# Shaping a minibinder for a hemerythrin domain

A tryptophan sits on one helix of this binding site, with valine and leucine beside it and histidines and acidic side chains close by. The target is a hemerythrin domain-containing protein from Phytoactinopolyspora, and the binder is a helical miniprotein of 64 residues.

Target sequence: MSESYAQRPDADVERAQAFGEQLVEVHGWLRAELSSIRREVDEFVAGRADAPAATRTPPSLTVQLRTRCLEFCADLHHHHTGEDGILFPALAEDVPELVPVLPKLQQQHMAVGRILDALQATLQDAADTDPAWVRAELARLSAELEAHLSDEEAQIVDAMNAMRQERVDALTAAAEAQAAQE

Starting binder: SPYRLFKAWQAEFGGDREDFAAYYYDRALEEFARESGGPPSEAERKEALRQAPRVLFWLKSLAV

Structure prediction before any mutation:
């Protein structure tokens, strides 16, 4: 019922600022989800360490926990695919000052991706995967991911917030077109 | 693809990605109920609650 566009004097500016906030939101979800998975794996490993000696050899992770780990790997790959394929090329066009930085961030994506690939390969193969190995790999992933997310946010969020809404809309449409082909 | 479902839903109902995530949760519960022939179990409800934020993450990550 409010049809007046005069009630949106800075709506386009707020959307441009929200683009960098959207990245931070997405990164926040990744941080929280990995932290939650790590807590559950830590508790699983610790709970087995308190068992009688005859049962101290821990079994494989539960189906639910293995599924969460595999889904997280897919989710993080999905996020970096969008950044590498849509966001970073647009930043290189619009913000030449970022051109030297973007390959470094992409190398960080590859480093993270190698940890994800190892987790995926191992968890898909093995009912008998050692939960302590998974715990250690998740710790490695957590350290690598946090360093990457912090660096990326410091480097690109302000530039993303400065993008005009028309550009943000075009990038979203391009991403939508790409997703429609998959 | 969650994206194709979102756009079809958006064309009909006009909502945003957050509205779709809530809709997706409701649809997941309906699907579990249909598959099991009764109300969704506690485990099925927890699974739907876990998946809805994940769908929202995927939709928000298309351009970022």
């Amino acid at each position: 019922m409010s049809e007046s566009y005069a009630q949106r004097p800075d709506a386009d500016v707020e959307r441009a600022q929200a683009f960098g906030e959207q990245l931070v939101e997405v990164h926040g979800w990744l941080r929280a989800e990995l932290s939650s998975i790590r807590r559950e794996v830590d508790e699983f490993v610790a709970g087995r360490a308190d068992a009688p000696a005859a049962t101290r050899t821990p079994p494989s992770l539960t189906v639910q926990l293995r599924t969460r780990c595999l889904e997280f790997c897919a989710d993080l790959h999905h996020h970096h695919t969008g950044e590498d394929g849509i966001l970073f090329p647009a930043l290189a066009e619009d913000v030449p000052e970022l051109v030297p930085v973007l390959p470094k961030l992409q190398q960080q994506h590859m480093a993270v991706g190698r940890i994800l690939d190892a987790l995926q390969a191992t968890l898909q193969d093995a009912a008998d995967t050692d939960p302590a190995w998974v715990r250690a790999e998740l710790a490695r992933l957590s350290a690598e991911l946090e360093a990457h997310l912090s660096d990326e946010e410091a480097q690109i969020v302000d530039a993303m917030n400065a993008m005009r809404q028309e550009r943000v809309d075009a990038l979203t449409a391009a991403a939508e077109a790409q997703a429609a082909q998959e | 693809s969650p994206y194709r479902l979102f756009k079809a839903w958006q064309a009909e109902f006009g909502g945003d990605r957050e509205d779709f995530a809530a809709y997706y949760y409701d649809r997941a519960l309906e699907e579990f109920a249909r598959e099991s022939g009764g109300p969704p179990s506690e485990a099925e409800r927890k699974e739907a609650l876990r998946q809805a934020p994940r769908v929202l993450f995927w939709l928000k990550s298309l351009a970022v």

Every structure and binding outcome described here was computed, not measured.

At the start, the binder's third helix laid Arg54 and Phe57 against that tryptophan, target Trp29, while its first helix reached target Glu176. Below, target residues are labelled as such, and all others belong to the binder.

## 1. Positions 4 and 54

Arginine 4 to phenylalanine with arginine 54 to tyrosine was evaluated against the starting design, and the prediction was strongly unfavorable. Arg4 had only grazed the target, whereas Arg54 had formed salt bridges with target Glu71 and Asp75. The variant could not be placed reliably, plausibly because tyrosine cannot supply that positive charge.

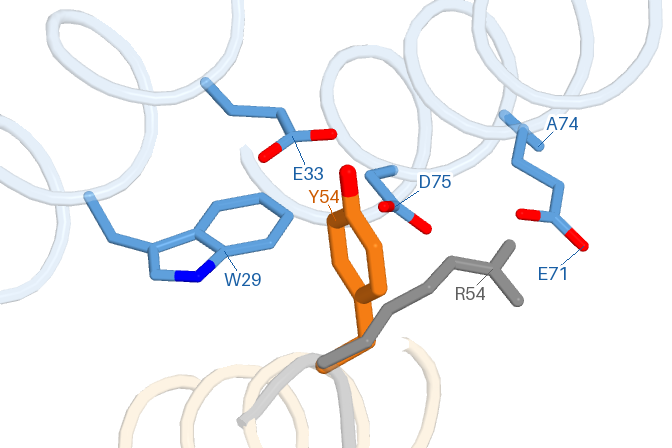
Arginine 54 to tyrosine, overlaid on the earlier pose, with the old side chain gray, the new one orange, and target residues including Trp29, Glu71 and Asp75 blue. Only one of the repeated predictions is pictured each time, with dashes for its possible hydrogen bonds; the text counts only contacts that most of the models share.

## 2. Positions 3 and 27

Where tyrosine 3 to glycine and arginine 27 to glutamate were made, predicted affinity climbed. Tyr3's hydrogen bond to target Glu176 disappeared, but Phe6 and Lys7 settled against that glutamate, and Arg50 gained a salt bridge to target Glu33. Removing the ring may have let the first helix sit better, although position 27, outside the interface, could also have contributed. Both mutations were carried forward.

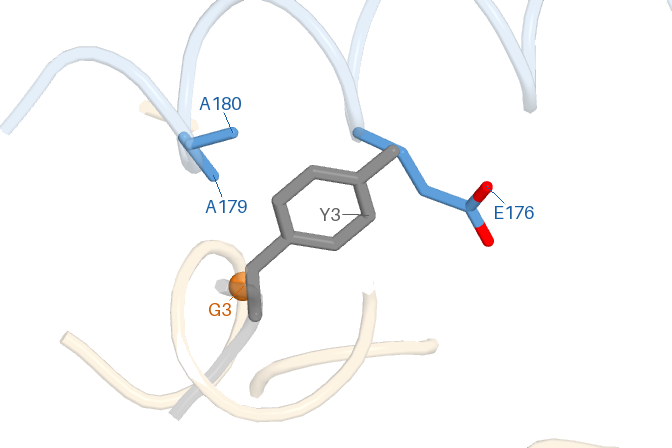
Tyrosine 3 to glycine, near target Glu176, Ala179 and Ala180.

## 3. Positions 3 and 61

For glycine 3 to tyrosine with serine 61 to aspartate, the model expected binding to fall sharply. Ser61, just past the third helix, had hydrogen-bonded to target His79. No dependable complex emerged, leaving the effects of the new charge and the restored ring unresolved.

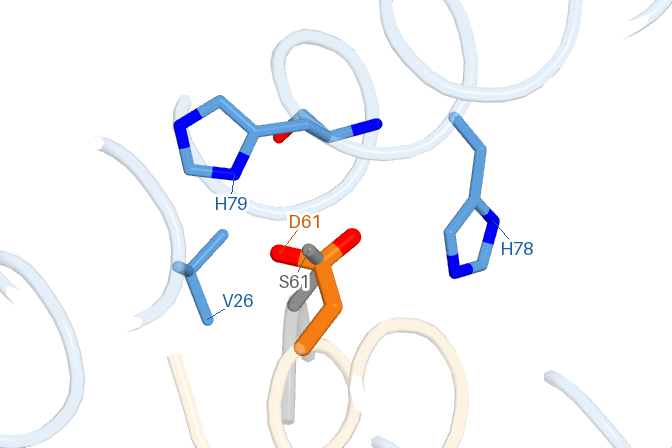
Serine 61 to aspartate, near target Val26, His78 and His79.

## 4. Positions 44 and 58

With glutamate 44 to aspartate and tryptophan 58 to arginine, the modelled complex seemed far more loosely bound. Position 44 stayed off the interface. Trp58 had hydrogen-bonded to target Asp75 and rested against target His78, and arginine kept both partners, now through a salt bridge to the aspartate. Losses elsewhere, including Arg50's bridge to target Glu33, may have mattered more.

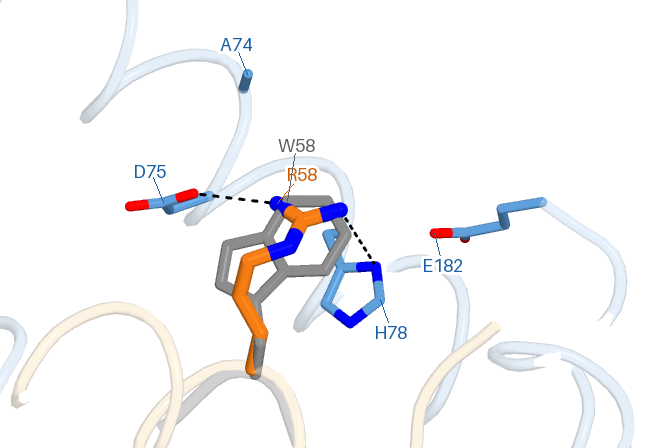
Tryptophan 58 to arginine, near target Asp75 and His78.

## 5. Positions 17 and 62

With arginine 17 to valine and leucine 62 to methionine, predicted binding roughly stayed put. Position 17 lost its hydrogen bond to target Gln22. As the binder shifted, residue 62 left target Phe19, Thr172 and Ala175 for target Glu176 and Ala179, while Val64 reached target Phe19, perhaps in compensation. Neither mutation was kept.

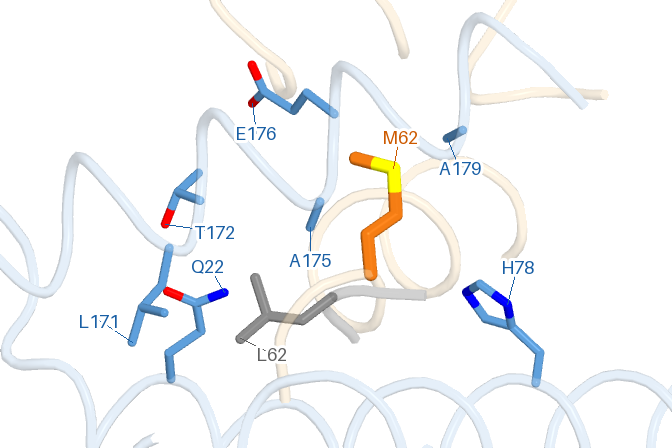
Leucine 62 to methionine, near target Thr172, Ala175, Glu176 and Ala179.

## 6. Positions 50 and 61

Following arginine 50 to leucine and serine 61 to threonine, computed affinity decreased greatly relative to the best design so far. No reliable arrangement was found. Leucine cannot replace Arg50's salt bridges to target Glu33 and Glu71, though threonine's extra methyl group might also have crowded target His79.

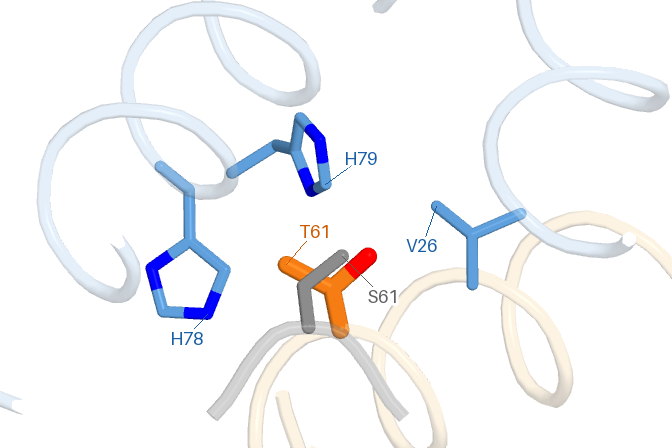
Serine 61 to threonine, near target Val26, His78 and His79.

## 7. Positions 3 and 57

Glycine 3 to valine with phenylalanine 57 to isoleucine drew a strongly unfavorable binding prediction. Phe57 had spanned target Val26, Trp29, Leu30, Asp75 and His79, whereas isoleucine reached only target Val26 and Trp29. The smaller, branched side chain probably underfilled this patch. However, Val3 also met target Ala179 and Phe6 left target Glu176, so the cause was not isolated.

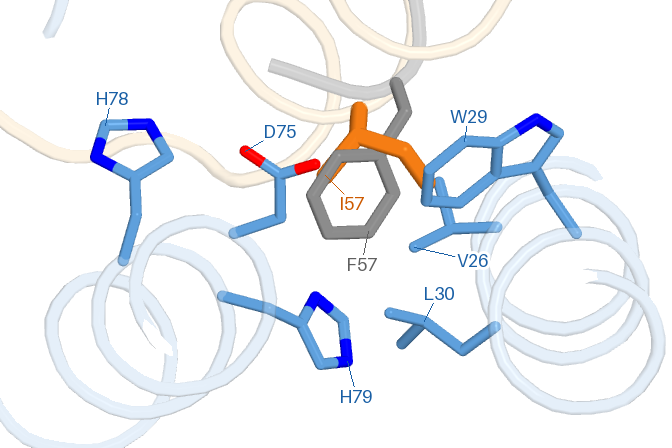
Phenylalanine 57 to isoleucine, near target Val26, Trp29 and Leu30.

## 8. Positions 19 and 51

Where aspartate 19 to asparagine and glutamine 51 to glycine were made, predicted affinity dropped steeply. Asp19 had merely brushed target Ser4, and Gln51 target Glu71, so contacts did not explain why the variant lacked a convincing placement. Glycine's flexibility may have weakened the third helix.

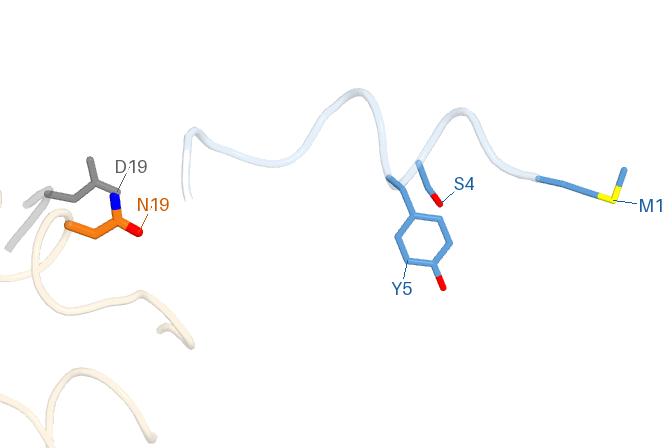
Aspartate 19 to asparagine, near target Met1, Ser4 and Tyr5.

## 9. Positions 4 and 54

For arginine 4 to tryptophan with arginine 54 to lysine, binding was expected to fall a long way. Arg4 had leaned on target Ala180, and Arg54 on target Trp29, Glu71 and Asp75. The new complex was too uncertain to read. Lysine keeps the charge but lacks arginine's flat guanidinium group, so shape may matter here, unless the bulky Trp4 was responsible.

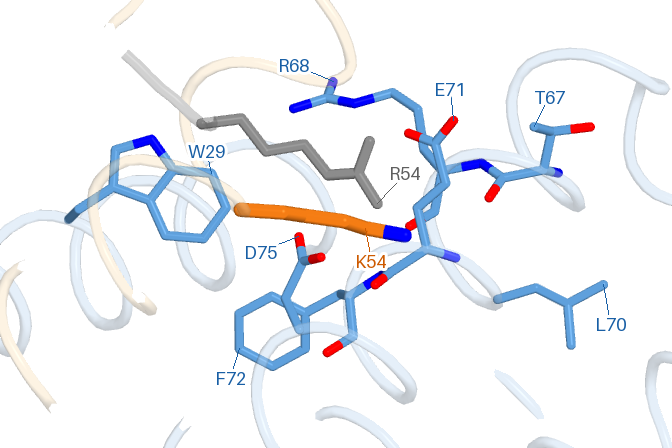
Arginine 54 to lysine, overlaid on the earlier pose, near target Trp29, Glu71 and Asp75.

## 10. Positions 53 and 58

With proline 53 to glycine and tryptophan 58 to arginine, the modelled complex seemed more tightly bound. Arg58 only skimmed target Asp75 and His78, and position 53 still just grazed target Trp29, but Arg50 now pressed against target Glu33. Since Arg58 had also appeared in the much poorer variant 4, removing a helix-distorting proline was a plausible, unproven explanation. Both mutations were carried forward.

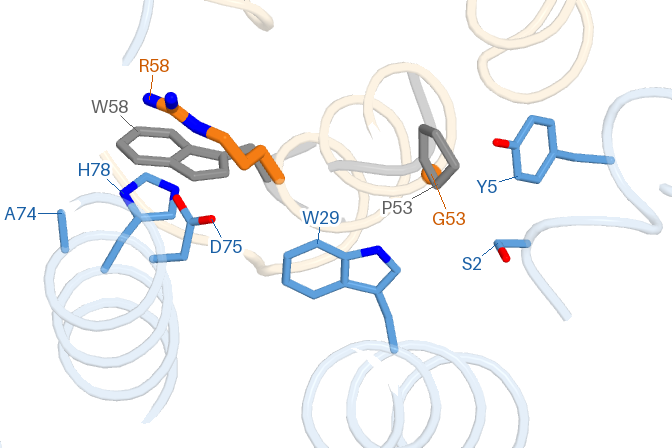
Tryptophan 58 to arginine and proline 53 to glycine, near target Trp29, Asp75 and His78.

## 11. Positions 3 and 61

With glycine 3 to tyrosine and serine 61 to aspartate on this new background, predicted binding stayed about where it was. Tyr3 lay against target Glu176, Ala179 and Ala180, and Asp61 kept the hydrogen bond to target His79. The binder shifted, and Lys7 lost its salt bridge to target Glu176. The pair was not kept, but the contrast with variant 3 showed how much the surrounding sequence can matter.

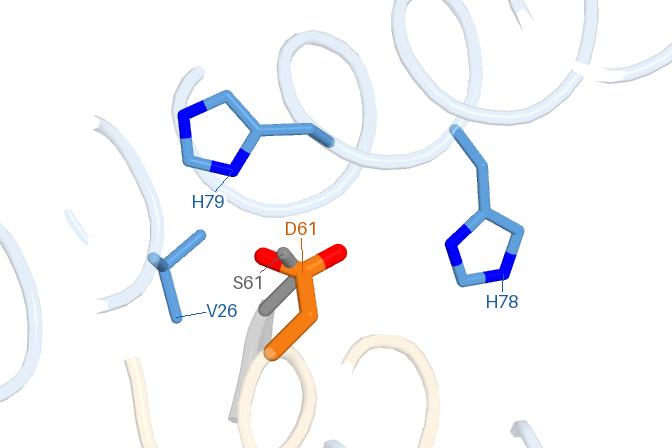
Serine 61 to aspartate, beside target Val26, His78 and His79.

## 12. Positions 17 and 55

Following arginine 17 to proline and valine 55 to alanine, computed affinity decreased. Arg17 had only lightly touched target Gln22 and Thr172, and neither new residue held a contact. The effect was probably indirect, as Leu62 withdrew from target Phe19 and Thr172, and Ala63 from target His78.

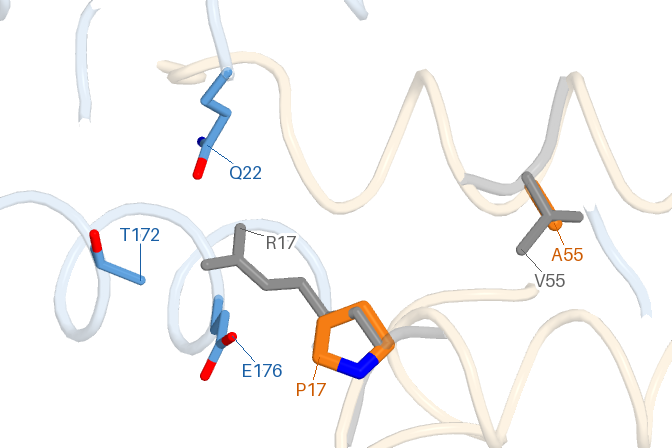
Arginine 17 to proline and valine 55 to alanine, with target Gln22, Thr172 and Glu176.

## 13. Positions 18 and 61

Glutamate 18 to alanine with serine 61 to alanine was evaluated, and the binding prediction was unfavorable. Ala18 removed a likely repulsion from target Glu25, while Ala61, lacking a hydroxyl, hydrogen-bonded to target His79 only through backbone. The binder moved, and Phe57 lost target His79 while Arg50 eased away from target Glu33 and Arg68, possibly outweighing any electrostatic relief.

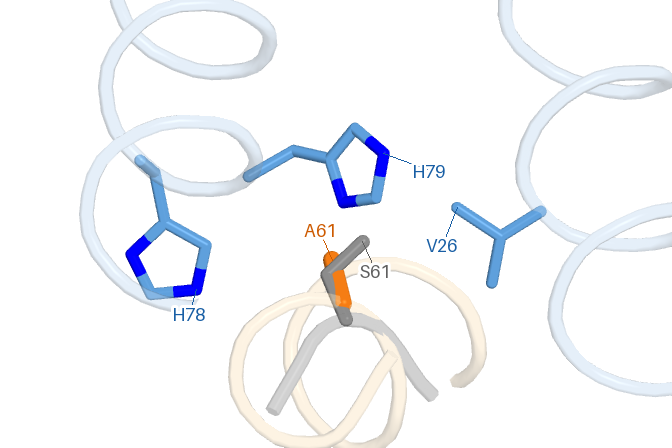
Serine 61 to alanine, near target Val26, His78 and His79.

## 14. Positions 48 and 50

Where alanine 48 to aspartate and arginine 50 to histidine were made, predicted affinity slipped badly. Position 48 had no lasting contact before or after. In a shifted complex, the shorter, mostly neutral histidine offered a hydrogen bond to target Glu71 in place of salt bridges to target Glu33 and Glu71, probably a poor exchange.

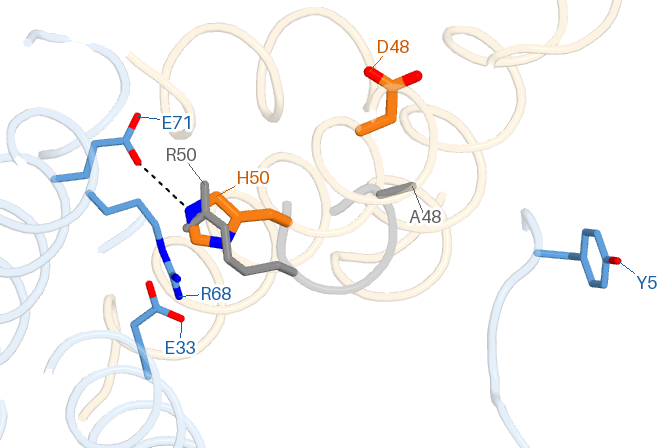
Arginine 50 to histidine and alanine 48 to aspartate, with target Glu33, Arg68 and Glu71.

## 15. Positions 52 and 64

For alanine 52 to glycine with valine 64 to leucine, the model expected binding to roughly hold. Gly52 only brushed target Tyr5. Residue 64 moved from target Gln178 to the largely hydrophobic patch of target Phe19, Gln22, Leu23 and Val26, but Leu62 lost target Phe19, suggesting a trade between the leucines. Neither mutation was kept.

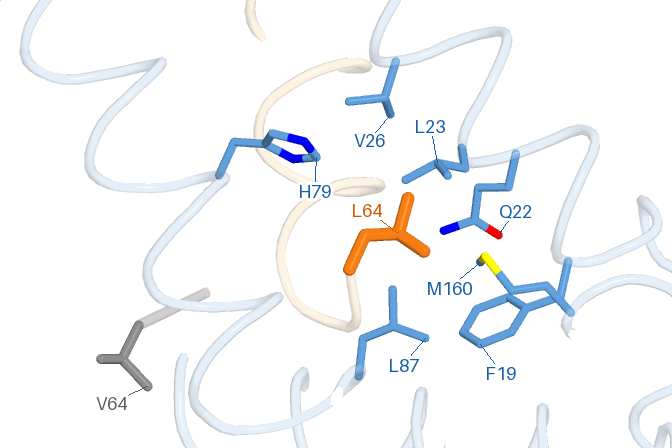
Valine 64 to leucine, with the old binder overlaid on the new pose, near target Phe19, Leu23 and Val26.

## 16. Positions 50 and 64

Following arginine 50 to asparagine and valine 64 to isoleucine, predicted affinity decreased against the best design so far. Ile64 touched target Gln178 as valine had, whereas Asn50 no longer engaged the target. The lost salt bridges were therefore the likelier cause.

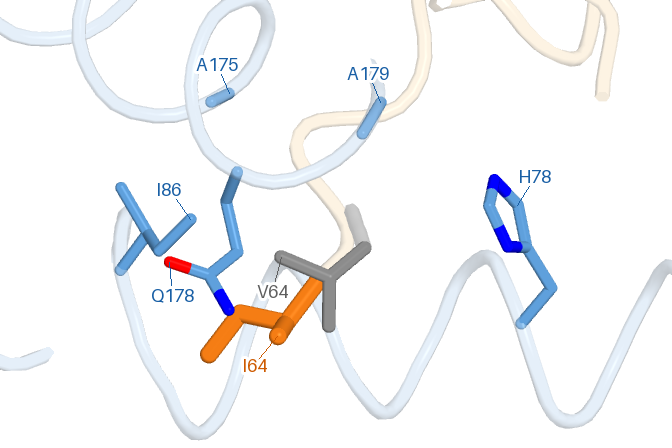
Valine 64 to isoleucine, near target Ile86, Ala175 and Gln178.

## What this target wants

Variant 10 was the best overall, with far better predicted binding than the start. It carried tyrosine 3 to glycine, arginine 27 to glutamate, proline 53 to glycine and tryptophan 58 to arginine.

Final binder: SPGRLFKAWQAEFGGDREDFAAYYYDEALEEFARESGGPPSEAERKEALRQAGRVLFRLKSLAV

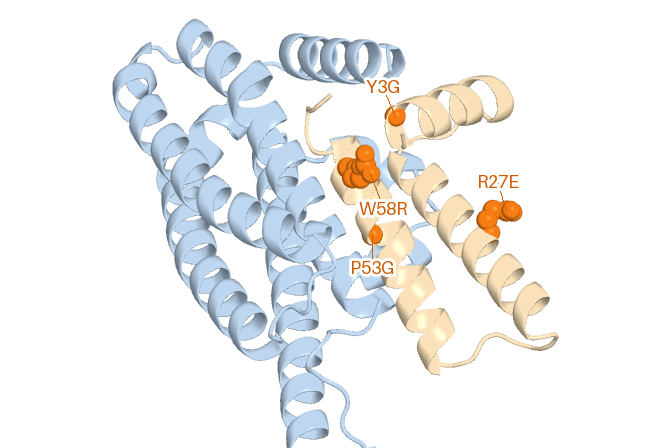
The final complex, with the target pale blue, the binder pale orange and the side chains that differ from the start as orange spheres.

The predictions favored a third helix presenting long, positive side chains and a broad aromatic ring: Arg50 for target Glu33 and Glu71, Arg54 for target Trp29, Glu71 and Asp75, and Phe57 for the patch around target Val26, Trp29 and Leu30. Every variant that replaced one of these fared worse, though always alongside another mutation.

Around that core, the favored design placed a small hydrogen-bonding residue at 61 against target His79 and a hydrophobic one at 62 against target Phe19 and Ile86. Arg4, Lys7 and Lys60 paired with target Glu182, Glu176 and Glu25, respectively.

The predictions argued against shortening or neutralizing the central arginines, against shrinking Phe57 and, more tentatively, against proline within the third helix. Extra contacts at positions 3 or 64 brought no predicted gain in variants that lost others.